An exposed phenylalanine, met by several binder side chains at once, marks the binding site on this YmaF family protein from Bacillota. The binder is an 88-residue helical minibinder. Every structure and every statement about binding here comes from computation, not experiment.

Target sequence: MPKKKAVISTKKTSSKKPQRHVHEFEGSTQLAEEGEERHNHRFAGVTGQAIPVGNSHVHEIDLTRTDFFDHFHNLKKIRTGPAISVGNGKHVHFVTGQTTLNDGHVHKFKFATLIQSPLVN

Starting binder sequence: SSSMLKALKELASEVEGGEGGALASFVKEFAQMIAEEEDEENQQSMAVQFRRILQEFLDDDNDNNDDNENLARLARAFMRAMQELAQS

Predicted structure:
């Protein structure tokens, strides 16, 4: 006998698998040190794949070396904040943290990723 | 500068009162983060990031012209404001 469940929702699972996507990013660290030692660093890279967290996702940034003049730092095992929608199925992530310690100091950073790639939906 | 901060707040209010949604919330939140940043070089870097995000949004325009056109106009106005900040 056919079931009268005419409204069984088809495949709209609340546990969405994170789409396979990444984000490009670039930025500068905040300044560190004093006087003639005061400086920052630039960086650029691509996140890892989406990591589900609750009803959203984050990404990991790892092994991203800053530029250098006479030393460098890394962004190592940095997790982004959750997805922030910018409309039309597009999103970005805010990222805060600090670099690895090198040359006796760290640098804080605060930036946003670019929009995800590839675009889906 | 205080005139730039005022312009950003007016843009955020206009976006919030108009066709809202995710772009409006993002513009308001990120503009506030830029305005609060004390590190001048990081503030400029964040302004560049914001401009590139808005540019990507504008470049990937979709089929829904009317609502997106208003949001795109606000995003372009914000990008012009951020260019003025970067030049000062």
């Amino acid at each position: 006998m056919p079931k009268k469940k005419a409204v069984i929702s088809t495949k709209k699972t609340s546990s969405k698998k994170p789409q396979r996507h990444v984000h490009e990013f670039e930025g500068s660290t905040q300044l560190a040190e004093e006087g003639e030692e005061r400086h920052n660093h630039r960086f650029a890279g691509v996140t890892g794949q989406a990591i589900p967290v609750g009803n959203s996702h984050v990404h990991e940034i790892d092994l991203t070396r800053t530029d250098f003049f006479d030393h460098f730092h890394n962004l190592k095992k940095i997790r982004t904040g959750p997805a922030i929608s910018v409309g039309n199925g597009k999103h970005v992530h805010f990222v805060t943290g600090q670099t690895t310690l090198n040359d006796g100091h760290v640098h804080k950073f605060k930036f946003a990723t670019l929009i995800q790639s590839p675009l889906v939906n | 500068s205080s005139s730039m901060l005022k312009a950003l707040k007016e843009l955020a209010s206009e976006v919030e009162g108009g066709e809202g949604g995710a772009l409006a919330s993002f513009v308001k939140e990120f503009a506030q983060m830029i305005a609060e940043e004390e590190d001048e070089e990081n503030q400029q870097s964040m302004a560049v990031q914001f401009r590139r995000i808005l540019q990507e949004f504008l470049d990937d325009d979709n089929d829904n012209n009317d609502d997106n056109e208003n949001l795109a106009r606000l995003a372009r106005a914000f990008m012009r404001a951020m260019q003025e900040l970067a030049q000062s």

That phenylalanine, target F94, lies on a strand beneath F26, E29, F30 and M33 of the binder's helix 2. Helix 3 runs from target Q30 and L31 to L114 and I115, while the binder's loop residues E37 and D60 form salt bridges with target K110 and K90, respectively. Each variant is made from, and compared with, the best design so far, called the parent sequence.

## Variant 1: A22L

With A22L, computed binding goes up. In helix 2, alanine rests against target S85 and V86, whereas leucine meets S85 and G87, and its longer side chain probably covers this strand better. Elsewhere, binder F57 gains a backbone hydrogen bond to target K90 and binder D60 reaches target L119, although binder N68 loses its hydrogen bond to target N88. The edit is carried forward.

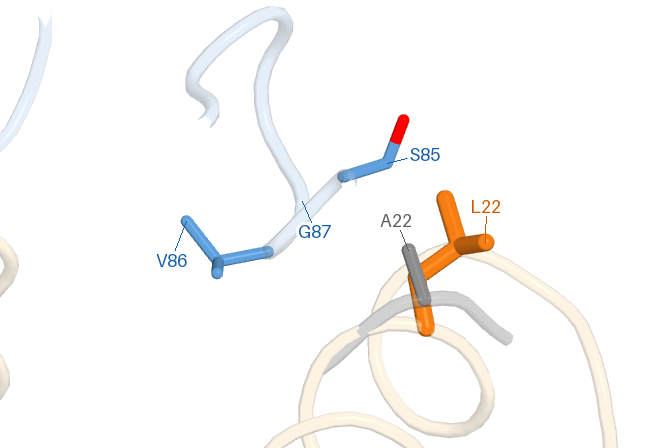
A22L is shown with the old side chain in gray, the new one in orange, and target S85, V86 and G87 in blue. Throughout, dashed lines are the polar contacts of just the one model drawn; the description keeps to bonds found in a majority of the models.

## Variant 2: E19D/E29R/N42L

The combination E19D/E29R/N42L is predicted to be beneficial. In helix 2, D19 preserves the contact with target G87 and the hydrogen bond to the N88 backbone, and R29 still lies against target F94. In helix 3, L42 keeps target Q30 and adds K110, whose hydrocarbon stem suits a leucine. That contact may explain the gain, but no edit is tested alone. All three enter the parent sequence.

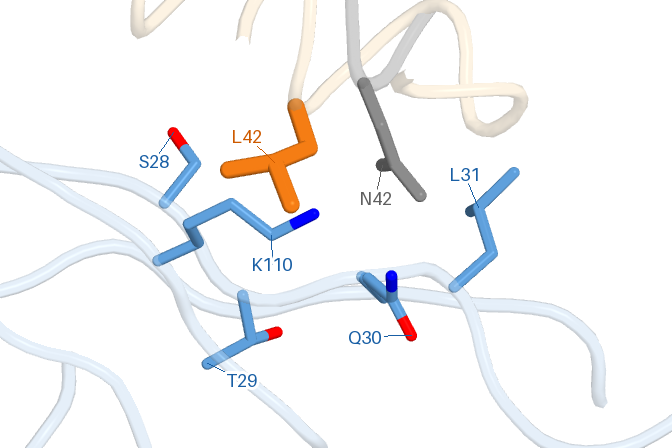
N42L is shown beside target Q30, L31 and K110.

## Variant 3: L22F/F26I/E37D

Predicted affinity falls sharply with L22F/F26I/E37D. No reliable bound arrangement emerges, so only the old contacts offer clues. Binder L22 sits against target S85 and G87, F26 covers the hydrophobic patch of I84, V86, V92 and F94, and E37 bonds to Q30 and K110. A ring at 22 might crowd the strand, while isoleucine and aspartate might fall short of their partners. The edits are discarded.

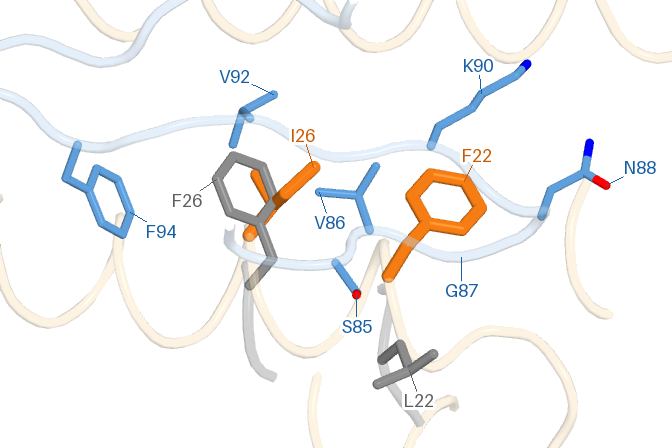
L22F and F26I are laid onto the parent's pose near target S85, V86, G87, V92 and F94.

## Variant 4: M33P/L71D

M33P/L71D is predicted to be severely damaging, and the binder cannot be placed with confidence. In the parent sequence, M33 lies across target F94 and K110, whereas L71 in helix 4 only grazes target N88. Proline lacks the amide hydrogen that a helix needs and may distort helix 2, though a new charge at 71 could also contribute. Neither edit is kept.

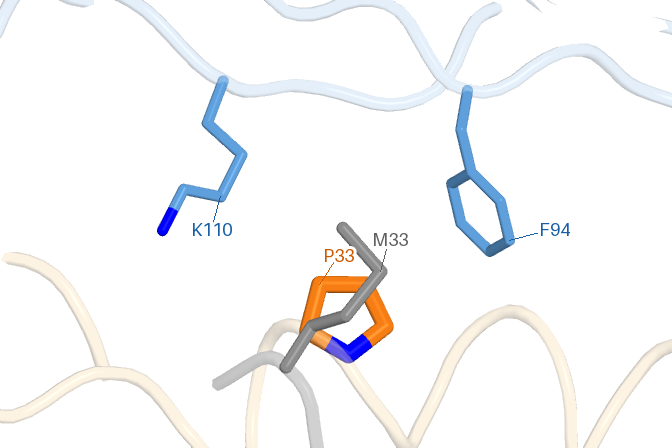
M33P is laid onto the parent's pose beside target F94 and K110.

## Variant 5: E56Q

E56Q is predicted to be neutral. Glutamine at this helix 3 position loses contact with target L114, but still touches I115 and hydrogen-bonds to its backbone. That bond apparently needs a polar group but not a charge. The parent sequence retains E56.

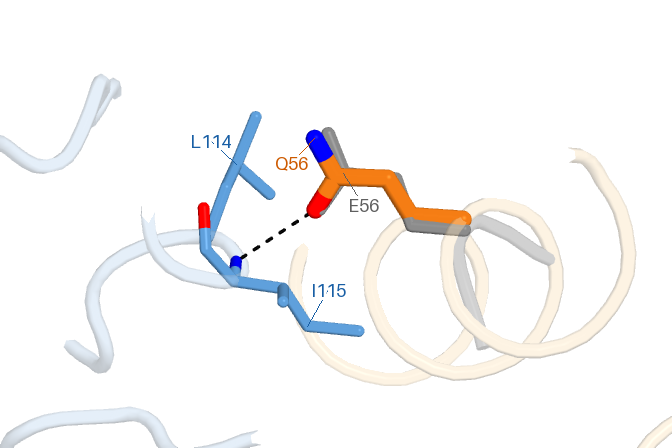
E56Q is shown with target L114 and I115.

## Variant 6: E37A/D60E/N68Y

Computed binding goes down steeply for E37A/D60E/N68Y, leaving no dependable model of the complex. Alanine cannot reproduce the bonds from binder E37 to target K110 and Q30. D60E lengthens the partner of target K90, and N68Y puts a bulky ring where the binder only brushes target N88. Losing the K110 salt bridge is one plausible cause among these. The set is dropped.

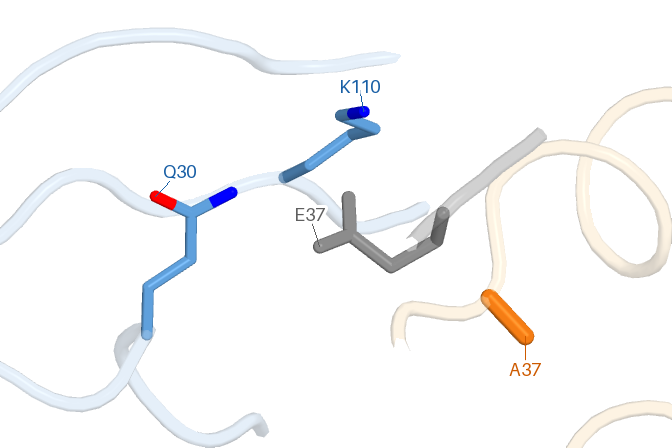
E37A is superimposed on the parent's pose near target Q30 and K110.

## Variant 7: L22F/F30H

L22F/F30H is predicted to be strongly deleterious, and the binder's placement is again uncertain. Histidine brings polarity to a position where binder F30 covers the nonpolar target residues F94 and A112. Phenylalanine may also be too bulky beside target S85 and G87, but both variants containing L22F carry other edits. The parent sequence stands.

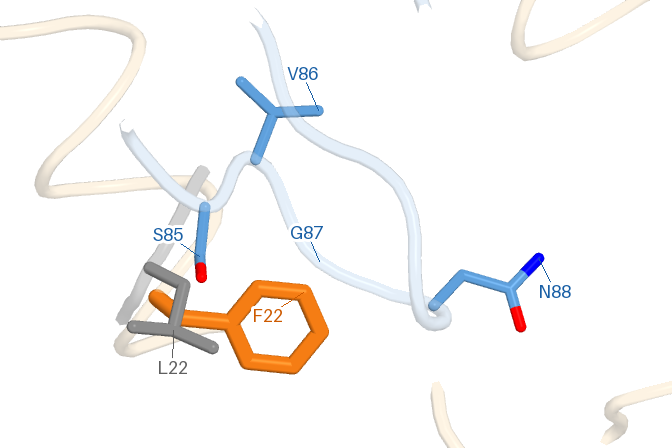
L22F is laid onto the parent's pose alongside target S85, V86, G87 and N88.

## Variant 8: D60E

D60E alone is predicted to be tolerated, with binding about unchanged. The longer loop side chain trades its salt bridge to target K90 for packing against K90 and L119, which may compensate. This edit is therefore unlikely to explain variant 6 by itself. It is not adopted.

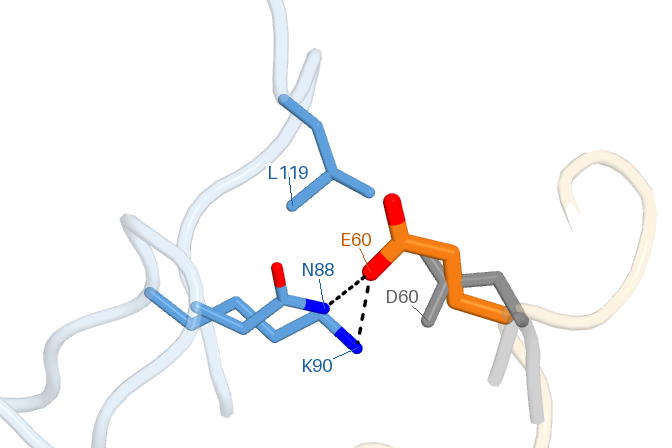
D60E is shown among target N88, K90 and L119.

## Variant 9: F30M

With F30M, predicted affinity falls. Methionine still reaches target F94 and A112, but binder F57 loses its contact with target I115. A flexible chain probably fills this space less well than a flat aromatic ring, even with the same neighbors. F30 stays.

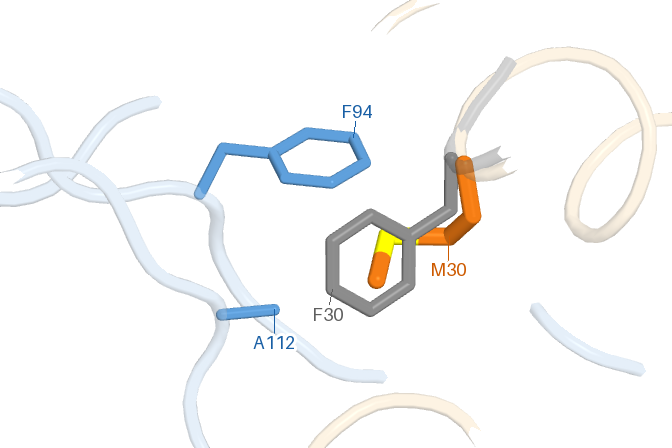
F30M is shown against target F94 and A112.

## Variant 10: Q49N/A86L

Predicted affinity rises with Q49N/A86L. In helix 3, the shorter N49 keeps the hydrogen bond to the target A112 backbone, but gives up another to E26 and a contact with F111. Binder S45 now meets target S28 and binder I53 meets A112, while binder E37 loses its hydrogen bond to target Q30.

A smaller residue at 49 may let the helix settle closer. Position 86 in helix 4 has no lasting target contact before or after, yet an indirect contribution cannot be excluded. Both edits join the parent sequence.

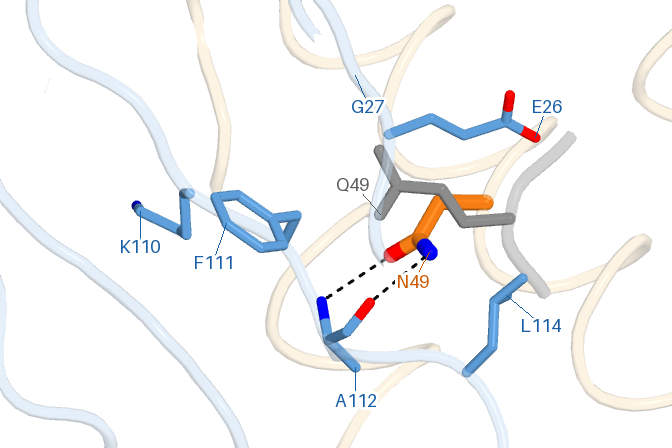
Q49N is shown near target E26, F111 and A112.

## Variant 11: N64D/L71R

N64D/L71R is predicted to be deleterious. Loop position 64 makes no persistent target contact with either residue, and R71, like leucine, only skims target N88. Binder F57 loses target I115, but contacts at the edited positions do not explain the decline. Both edits are set aside.

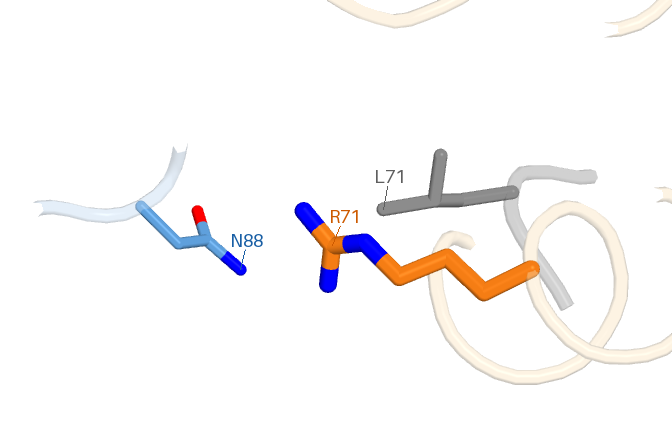
L71R is shown near target N88, with the old binder laid onto the new pose.

## Variant 12: E56Q/L71R

For E56Q/L71R, computed binding goes down. Q56 removes a negative charge near target E24 and holds on to I115, but loses L114. R71 remains at the fringe of target N88. Binder E37 regains its bond to target Q30, while binder F57 loses target G87. Since E56Q is neutral in an earlier parent, suspicion falls on L71R. Neither is retained.

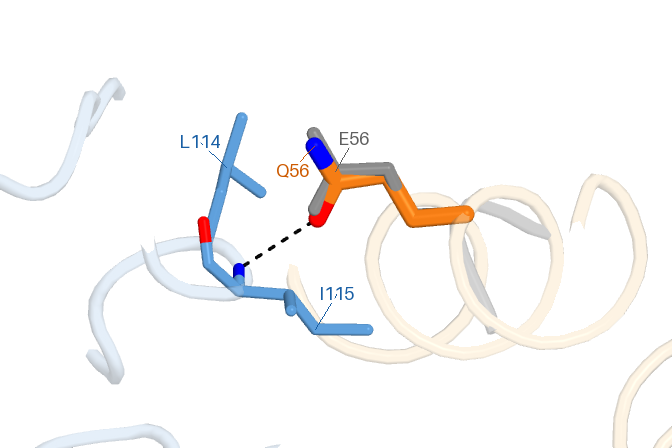
E56Q is drawn beside target L114 and I115.

## Variant 13: D60E/L71R

The pair D60E/L71R is predicted to be damaging. E60 loses the salt bridge and only brushes target K90 and L119, and R71 has no stable target contact. Binder E37 recovers its bond to target Q30, but binder F57 parts from target I115. A looser fit around the loop at 60 may account for the loss, and the parent sequence is unchanged.

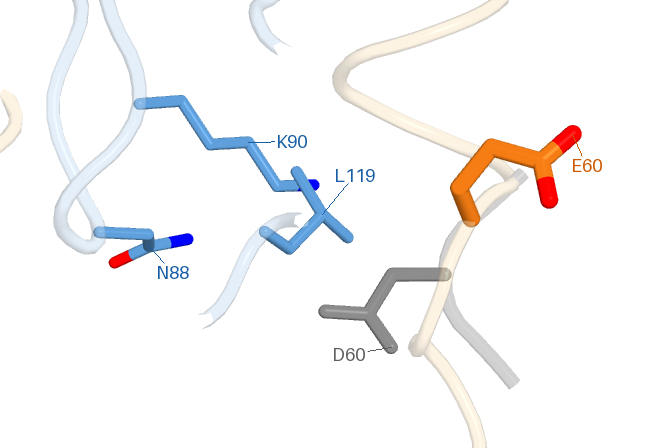
D60E is drawn with target N88, K90 and L119.

## Variant 14: Q43M/D60E/L71R

Predicted affinity falls with Q43M/D60E/L71R. Neither M43 in helix 3 nor R71 engages the target steadily. E60 touches target L119 instead of pairing with K90, and binder L23 loses target V86. The added methionine thus offers no evident rescue, and the variant is discarded.

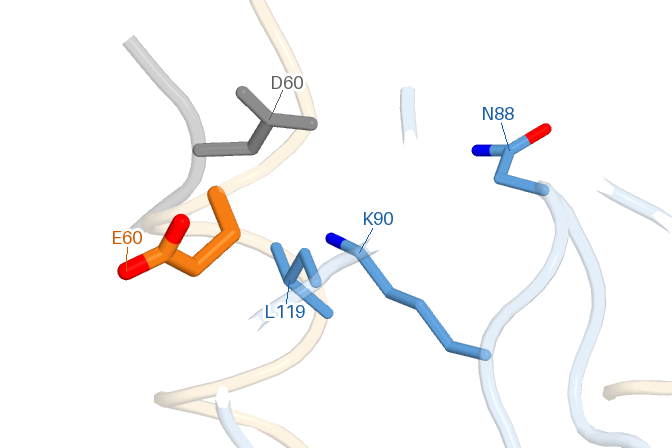
D60E appears near target N88, K90 and L119.

## Variant 15: D60E

In the current parent sequence, D60E is again predicted to be neutral. Here glutamate keeps the salt bridge to target K90 and lies against both K90 and L119. Comparison with variant 13 points to L71R as the harmful edit there, perhaps acting through helix 4 and the neighboring loop, since position 71 hardly meets the target. D60 is retained.

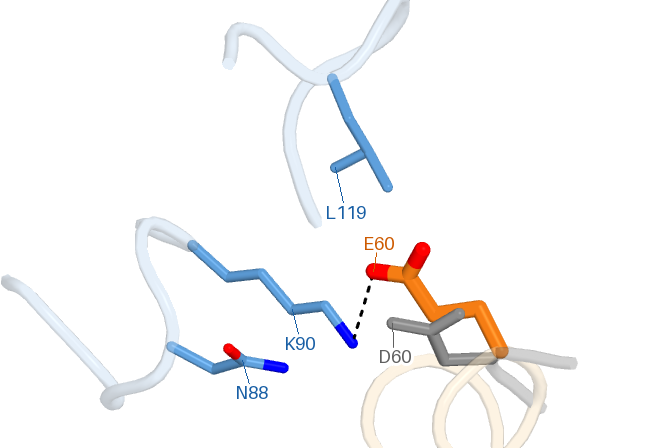
D60E is shown alongside target N88, K90 and L119.

## Variant 16: F26I/S45H/N49M

With F26I/S45H/N49M, computed binding goes down drastically, and no trustworthy complex is obtained. Isoleucine removes the ring that spans target V86, V92 and F94. Histidine adds bulk where binder S45 bonds to the target S28 backbone, and methionine cannot replace the bond from binder N49 to the target A112 backbone. Any of these could contribute, and none is kept.

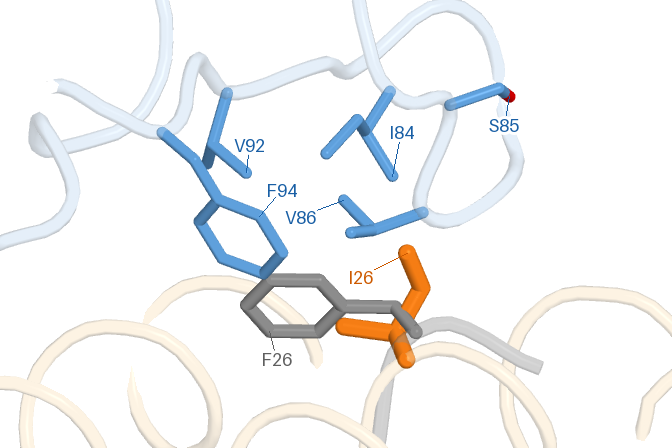
F26I is shown with target I84, V86, V92 and F94.

## The resulting design

The best design carries E19D/A22L/E29R/N42L/Q49N/A86L. Its predicted binding is far better than that of the starting sequence, and its interface is modelled with confidence.

Final binder sequence: SSSMLKALKELASEVEGGDGGLLASFVKRFAQMIAEEEDEELQQSMAVNFRRILQEFLDDDNDNNDDNENLARLARAFMRAMQELLQS

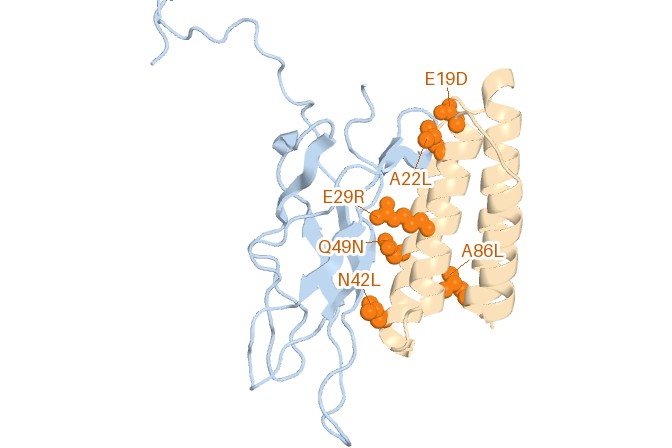
The whole final complex is shown with the target in pale blue, the binder in pale orange, and side chains that differ from the start as orange spheres.

The predictions favor a hydrophobic face on helix 2, with F26, F30 and M33 gathered around target F94 and a leucine at 22 against target S85 and G87. Single edits support leucine over alanine at 22 and phenylalanine over methionine at 30. The case for F26 and M33 rests on their contacts and on combined edits.

On helix 3, the favored arrangement has small polar residues at 45 and 49 bonding to the target backbone, with nonpolar L42, I53 and F57 against target K110, A112 and I115, respectively. Acidic loop residues at 37 and 60 pair with target K110 and K90. Position 60 accepts either aspartate or glutamate, and position 56 either glutamate or glutamine.

The predictions argue against arginine at 71, despite its marginal contact. With less certainty, because these edits occur only in combinations, they also discourage phenylalanine at 22, isoleucine at 26, histidine at 30, proline at 33, a shortened side chain at 37, and larger residues at 45 and 49.